A tryptophan on a β-strand was the most distinctive residue of this site on small ribosomal subunit protein bS6 from Desulfobulbaceae. Near it lay valines and leucines, bordered by lysines and glutamates. All structures and binding effects described here came from computer models, and none was measured.

Target: MRNYESVIIVRPSAGSEAELTGVIDKYSGVITAHEGEIGGVDRWGLKKLAYPISKETQGVYLLFRYTTSPDGIKELERLLRIDDRILKFLTVKLTGEEAPFTPSEDEGGNGDEEAAGDEAEGNDNNEDNGEDNA

Starting minibinder, 65 residues: GHEVVRRLKALGEERPERRILIRYAKNILAGEPMGYSWKEAREWAIIFGLPKAAEIVYEEYLKSQ

The two are predicted to dock like this:
């Protein structure tokens, strides 16, 4: 089992709440049928495409975070390619050194930069710097 | 190799799209056999609305020619 993330762009005509739930249910079922597990599905909403895809200028974006087998990835992508609702998709493989899949993690930089001014001055405990330099 | 990843991380954009693009770049560098390419990375950077990331990966694409 490996950790994956897939961005899936859905045609706007299939972007209503009920239809997106159907897309999510279908592809979650493909993942779990191959011994996978869904960590979460983020709905990024309707976005303008940088260029038209299949005559669409917008798409509804989903992010799936999941585990599955290599055969699960093959089948998932095979079905995505033939599904007329799907404009485009991208799957990336995560390594074990990245955080395990988690439901939408807000800390990831969603603007919680609580105030850049939190540099407590004089921070000797400032850090151990995990600055990796490789 | 790792320079492209460092440059992408240094952009400071805190969007999940950037995280995914960084992972894609790492997959290319690791030789993952899923058909990844710097050309596709640039297309996705553009689709994600990350123009600075698109420039960084385009430089890698040109080096790979």
């Amino acid at each position: 089992m490996r950790n994956y993330e897939s961005v899936i762009i859905v045609r706007p005509s299939a972007g209503s709440e009920a239809e997106l739930t159907g897309v999510i249910d279908k592809y979650s079922g493909v993942i779990t049928a191959h011994e996978g597990e869904i960590g979460g599905v983020d709905r990024w909403g309707l976005k303008k495409l940088a260029y038209p895809i299949s005559k669409e200028t917008q798409g509804v974006y989903l992010l799936f975070r999941y585990t599955t087998s290599p055969d699960g990835i093959k089948e998932l992508e095979r079905l995505l390619r033939i599904d007329d609702r799907i404009l485009k998709f991208l799957t990336v493989k995560l390594t074990g050194e990245e955080a395990p899949f988690t439901p939408s993690e807000d800390e990831g930089g969603n603007g919680d930069e609580e105030a850049a001014g939190d540099e407590a001055e004089g921070n000797d405990n400032n850090e151990d710097n995990g600055e990796d330099n490789a | 190799g790792h320079e492209v990843v460092r440059r992408l991380k240094a952009l400071g954009e805190e969007r999940p799209e950037r995280r995914i693009l960084i992972r894609y770049a790492k997959n290319i560098l690791a030789g993952e056999p899923m058909g990844y390419s710097w050309k596709e990375a640039r297309e996705w950077a553009i689709i994600f609305g990350l123009p600075k990331a698109a420039e960084i990966v385009y430089e890698e694409y040109l080096k790979s020619q």

The binder's second helix lay across target W44, V7, L90 and V92, a loop met T91 and K93, and the third helix reached I9, Y51 and K88. Each step mutated the template, the best design so far. Mutated positions belong to the binder and their contact partners to the target; both chains have a W44.

## Step 1: positions 14, 19, 47

The mutations were E to D at position 14, R to I at position 19 and I to W at position 47. Only I47 had steady contacts, with Y51 and K88. Predicted affinity was lower. W47 added L49, I53 and a hydrogen bond to Y51, but the binder moved, perhaps to accommodate the ring.

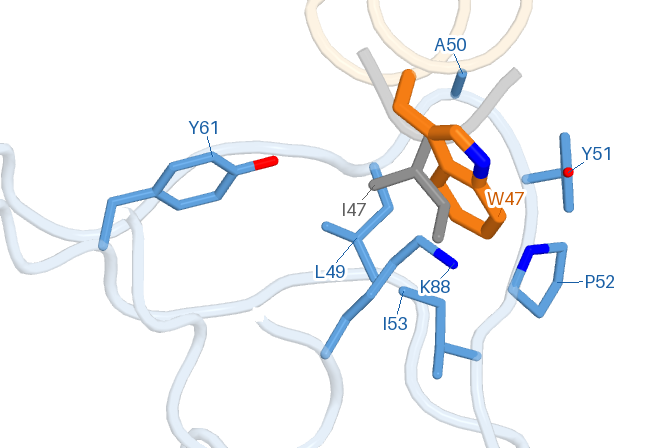
I to W at position 47 near target L49, Y51, I53 and K88, with the old side chain gray, the new orange and the target blue. The close-ups each come from a single predicted structure, whose polar contacts are dashed; some don't hold up in repeat predictions, and the text doesn't count them.

## Step 2: positions 17, 19

E to W at position 17 replaced a residue that touched target W44 and formed a salt bridge with K47; R to K at position 19 changed one without steady contacts. The variant was predicted to bind more weakly. W17 touched W44, K47 and Y61 without a salt bridge, and binder R23 lost V92. The bulky ring may have displaced the helix.

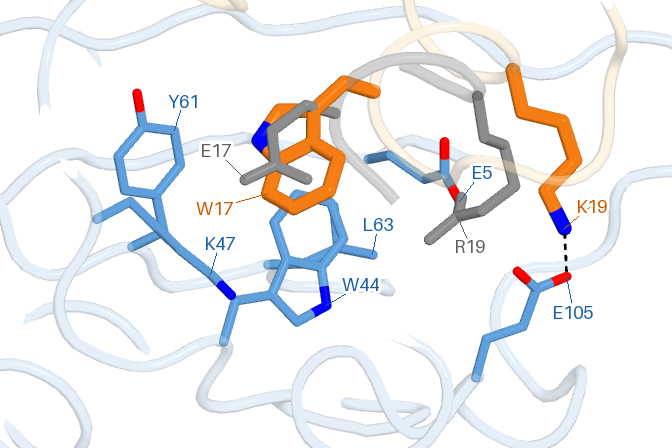
E to W at position 17 and R to K at position 19, with target E5, W44, K47 and Y61.

## Step 3: positions 14, 26, 47

E to I at position 14 came with K to L at position 26 and I to K at position 47. K26 had paired with E98, and I47 had touched Y51 and K88. Predicted affinity was far lower. No reliable complex emerged, though losing a salt bridge and placing a positive charge near target K88 were plausible causes.

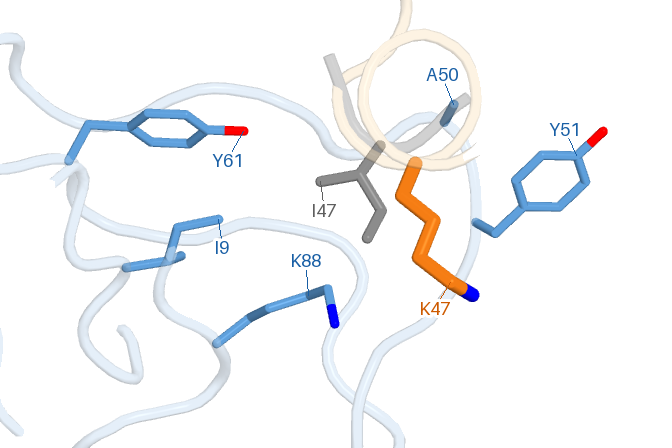
I to K at position 47, with target Y51, Y61 and K88.

## Step 4: positions 20, 32

I to L at position 20 altered a contact with target V7 and W44, while E to K at position 32 reversed a charge paired with K93. The pair was predicted to impair binding. L20 additionally reached E5 and L63, but K32 sat close to K93, suggesting repulsion.

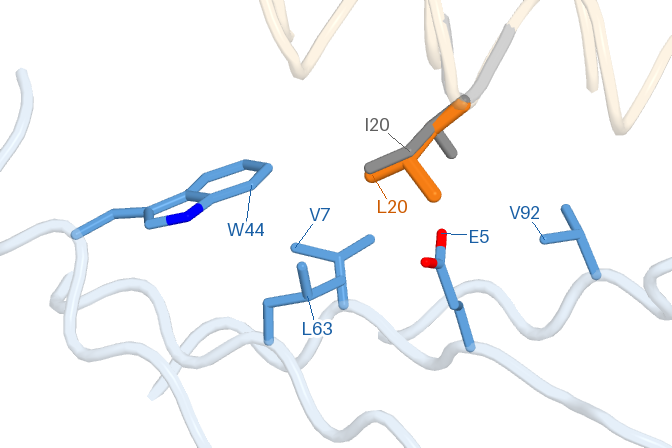
I to L at position 20 near target V7, W44 and L63, with the old binder overlaid on the new pose.

## Step 5: positions 14, 24

Next came E to F at position 14, which lacked a steady partner, and Y to Q at position 24, which lay against L90 and V92. Predicted affinity was about unchanged. F14 grazed N129, and Q24 kept only L90, so the tyrosine's V92 contact appeared dispensable here.

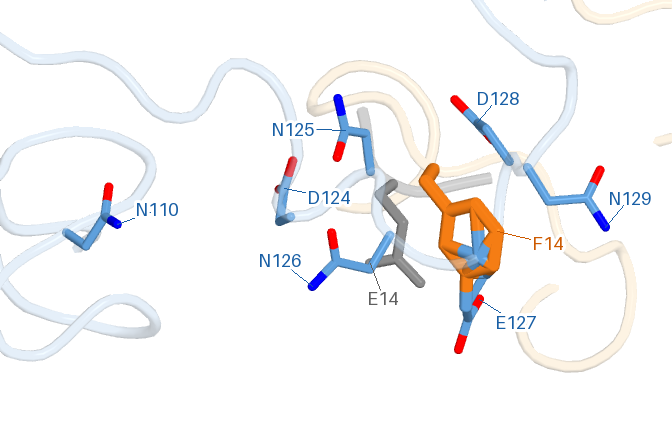
E to F at position 14, with target residues D124 to N129.

## Step 6: positions 14, 48

E to A at position 14 accompanied F to R at position 48, whose ring had rested on V7, Y61 and L90. This design was predicted to bind more weakly. R48 kept only Y61 and approached the like-charged K47, while binder W44 lost I9, K88 and F89. A charge probably suited this largely nonpolar patch poorly.

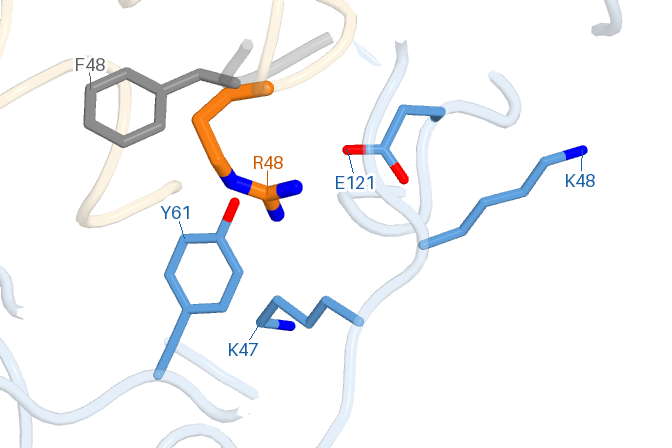
F to R at position 48 near target K47 and Y61, with the old binder overlaid on the new pose.

## Step 7: positions 14, 17

E to I at position 14 was combined with E to L at position 17, the partner of target W44 and K47. Predicted binding hardly changed. L17 still touched W44, suggesting that a moderately sized nonpolar group could do without the salt bridge.

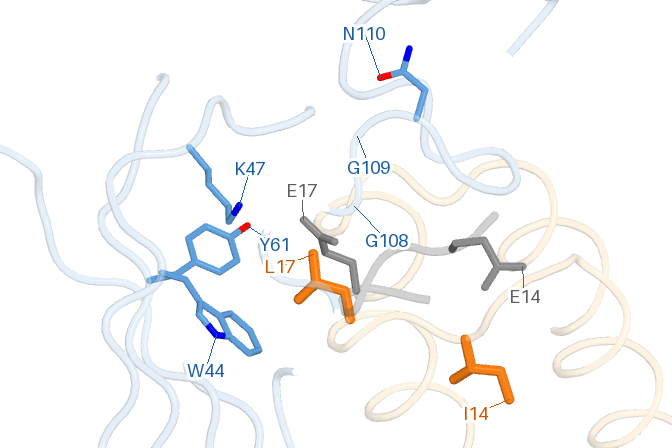
E to L at position 17 and E to I at position 14, with target W44, K47 and Y61.

## Step 8: positions 5, 14

V to I at position 5 and E to M at position 14 changed residues with no steady target contacts. The variant was predicted to bind more tightly and became the template. The binder shifted, but I5 only brushed D124 and M14 found no partner, so the contacts did not explain the gain.

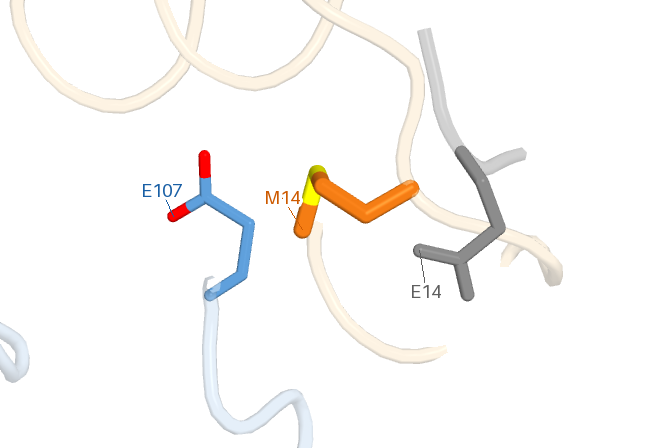
E to M at position 14 with target E107, the old binder overlaid on the new pose.

## Step 9: positions 23, 32

The mutations were R to I at position 23 and E to D at position 32. In this template R23 touched V92 and L94 and formed salt bridges with E5 and E98; E32 paired with K93. Predicted affinity was higher, and both were carried forward. I23 lay against V92, L94 and E98, D32 kept the salt bridge, and binder M34 gained I73. Isoleucine may have matched the valine and leucine surface better than a long, charged chain.

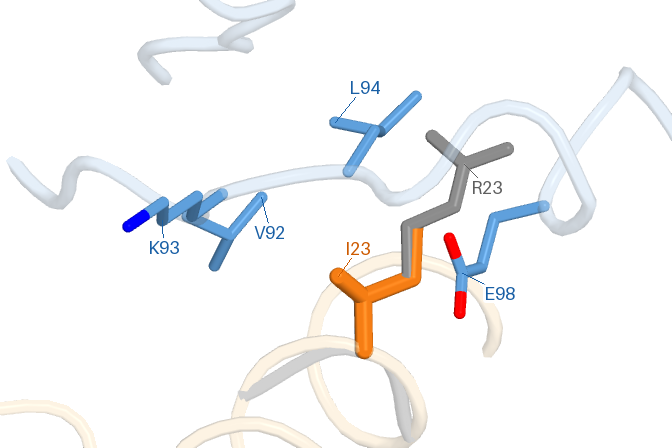
R to I at position 23 near target V92, L94 and E98, with the old binder overlaid on the new pose.

## Step 10: positions 23, 55

I to R at position 23, against V92, L94 and E98, came with E to Q at position 55, which had no steady partner. Together they were predicted to impair binding. R23 regained its E5 salt bridge, but binder M34 lost I73 and binder F48 lost L90. This supported isoleucine at 23 without isolating its effect.

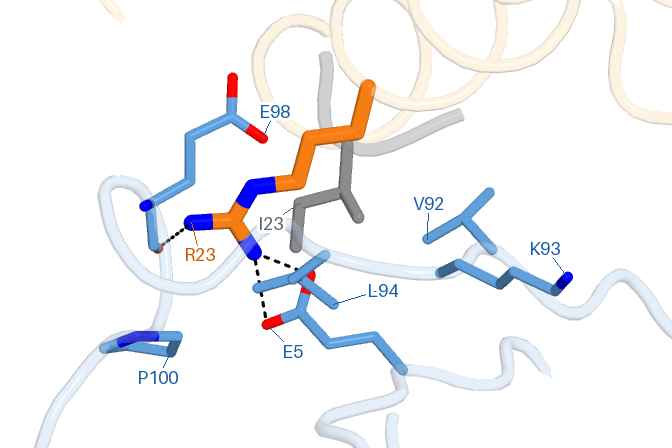
I to R at position 23, with target E5, V92, L94 and E98.

## Step 11: positions 20, 23

I to M at position 20 and I to L at position 23 replaced residues that together covered V7, L63, V92, L94 and E98. Predicted affinity was lower. All those contacts survived and M20 added E5, so side-chain shape may have mattered more than which residues were reached.

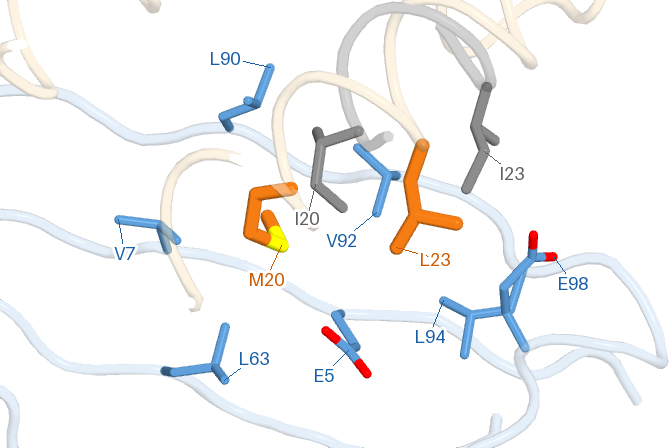
I to M at position 20 and I to L at position 23, with target V7, L63, V92 and L94.

## Step 12: positions 20, 27

I to R at position 20 put a charge where the binder met V7, L63 and V92. N to Y at position 27 replaced a residue hydrogen-bonded to the K93 backbone. The design was predicted to bind far more weakly. Its placement was uncertain, but either a buried charge or a crowding ring could have been responsible.

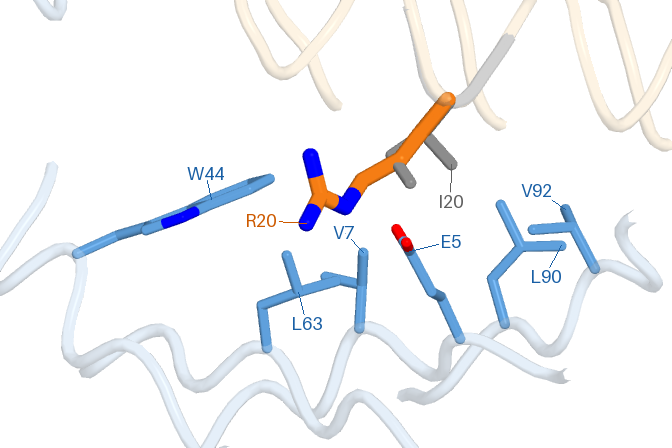
I to R at position 20 near target V7, L63 and V92, with the variant overlaid on the earlier pose.

## Step 13: positions 16, 27

P to S at position 16, which touched target W44, joined N to H at position 27, which bonded to K93. Predicted affinity was much lower. Both contacts persisted, although the binder moved and its M34 and F48 lost I73 and L90, respectively. The local contacts offered little explanation for so large a drop.

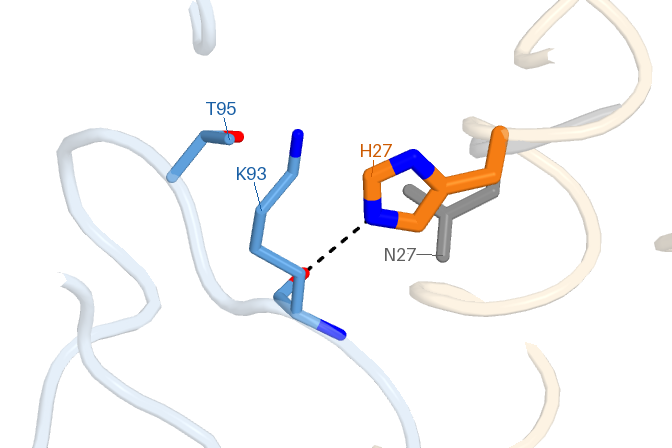
N to H at position 27 near target K93 and T95, with the old binder overlaid on the new pose.

## Step 14: positions 26, 27, 44

This step made K to E at position 26, N to Q at position 27 and W to F at position 44. K26 had grazed E98, N27 had bonded to K93, and binder W44 had spanned I9, K88, F89 and L90. The set was predicted to impair binding severely. E26 faced the like-charged E98, Q27 kept only its hydrogen bond, and the smaller F44 lost I9 and F89. Each could have contributed.

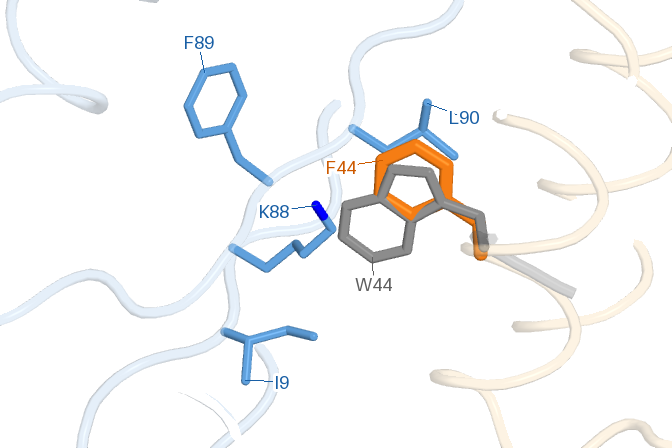
W to F at position 44, with target I9, K88, F89 and L90.

## Step 15: positions 24, 46, 48

Y to P at position 24, I to V at position 46 and F to L at position 48 shrank residues that together touched L90, V92, Y51, V7 and Y61. Far weaker binding was predicted. The model could not place the binder reliably. Since glutamine had been tolerated at 24, proline's disruption of the helix was one suspect, alongside the reduced nonpolar bulk.

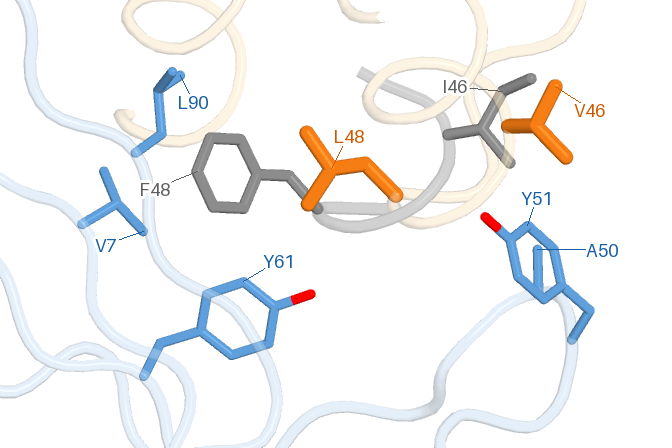
F to L at position 48 and I to V at position 46, with target V7, Y51, Y61 and L90.

## Step 16: positions 15, 27, 36

R to H at position 15, which had no steady partner, came with N to D at position 27 and Y to F at position 36. N27 and Y36 had hydrogen-bonded to the backbones of K93 and T91, respectively. Predicted affinity was lower. D27 retained its bond, but F36, lacking a hydroxyl, only skimmed T91, V92 and K93. That missing bond was a likely contributor.

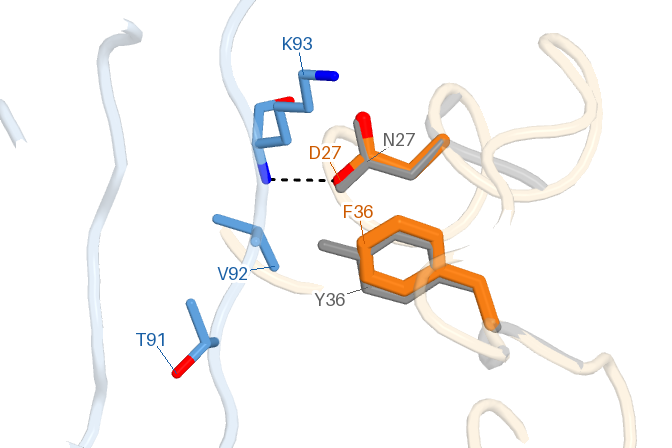
N to D at position 27 and Y to F at position 36 near target T91, V92 and K93, with the old binder overlaid on the new pose.

## Step 17: positions 2, 14, 34

The mutations were H to S at position 2, M to E at position 14 and M to P at position 34. Only M34 had steady contacts, with I73 and T91. The variant was predicted to bind more tightly and became the template. P34 lost those contacts, but binder D32 and P33 settled against K93, and binder Y36 against T91. Proline may have stiffened the loop in a favorable shape.

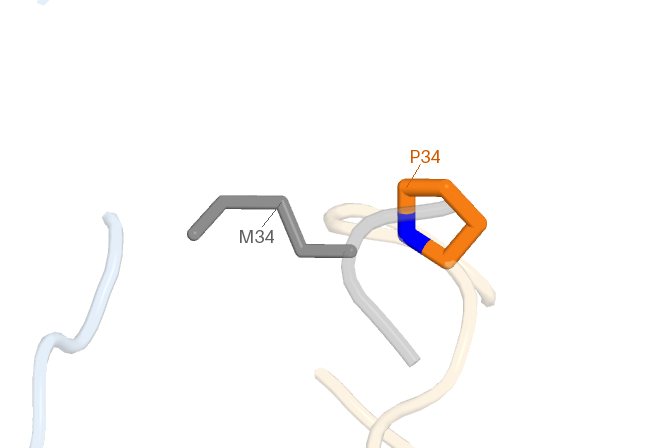
M to P at position 34, with the old binder overlaid on the new pose and no target residue near enough to draw.

## Step 18: positions 24, 47

Y to W at position 24 enlarged a residue on L90 and V92, and I to F at position 47 enlarged one on Y51, Y61 and K88. The pair was predicted to impair binding. W24 kept its partners, while F47 gained I9, L49 and I53 but lost Y61, and binder W44 lost I9. As in step 1, a ring at 47 may have disturbed the fit.

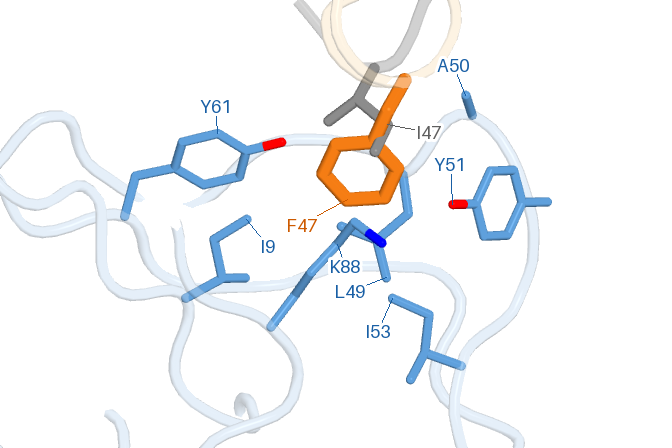
I to F at position 47, with target I9, L49, Y51, I53 and K88.

## Step 19: positions 15, 52

R to L at position 15 and K to H at position 52 changed residues without steady target contacts. Predicted affinity stayed about the same, and the template was retained. Neither new residue found a lasting partner.

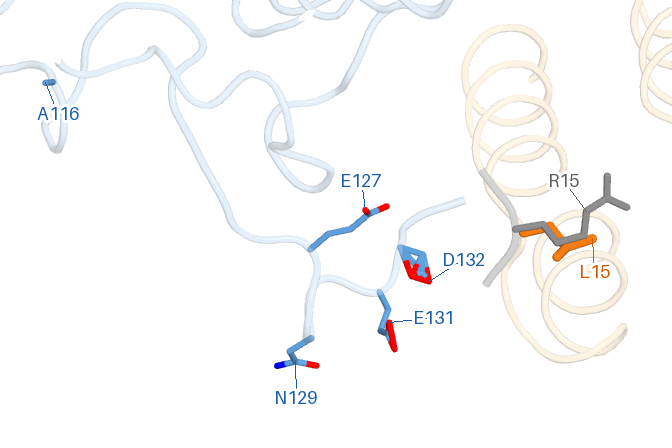
R to L at position 15, with target A116, E127, N129 and E131.

## The resulting design

The best design came from step 17: GSEVIRRLKALGEERPERRILIIYAKNILAGDPPGYSWKEAREWAIIFGLPKAAEIVYEEYLKSQ

It carried S2, I5, I23, D32 and P34, with position 14 back at E. Its modelled interface was confident, and its predicted affinity was far higher than at the start.

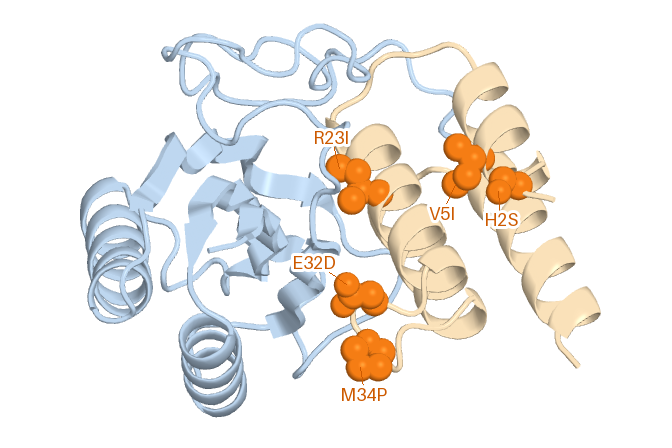
The final complex, with the target pale blue, the binder pale orange and side chains that differ from the start as orange spheres.

## What the target favored

Because mutations came in groups, these preferences were inferences. The predictions favored isoleucine at binder positions 20 and 23, over target V7, L63, V92 and L94, and at 47, beside Y51, Y61 and K88. They favored large aromatics at 44 and 48, with the binder's tryptophan spanning I9 and K88 to L90, and its phenylalanine on V7 and Y61.

Along the polar edge, the predictions favored binder N27 and Y36 bonding to the K93 and T91 backbones, an acid at 32 facing K93, proline at 34, and lysine at 26 facing E98. Against target W44, binder P16 was retained and position 17 accepted glutamate or leucine; position 24 tolerated glutamine.

Predicted binding suffered in variants with positive charges at 20, 47 or 48, like charges facing K93 or E98, proline at 24, larger rings at 17, 24 or 47, or any tested replacement of N27. Reaching more target residues did not by itself raise predicted affinity.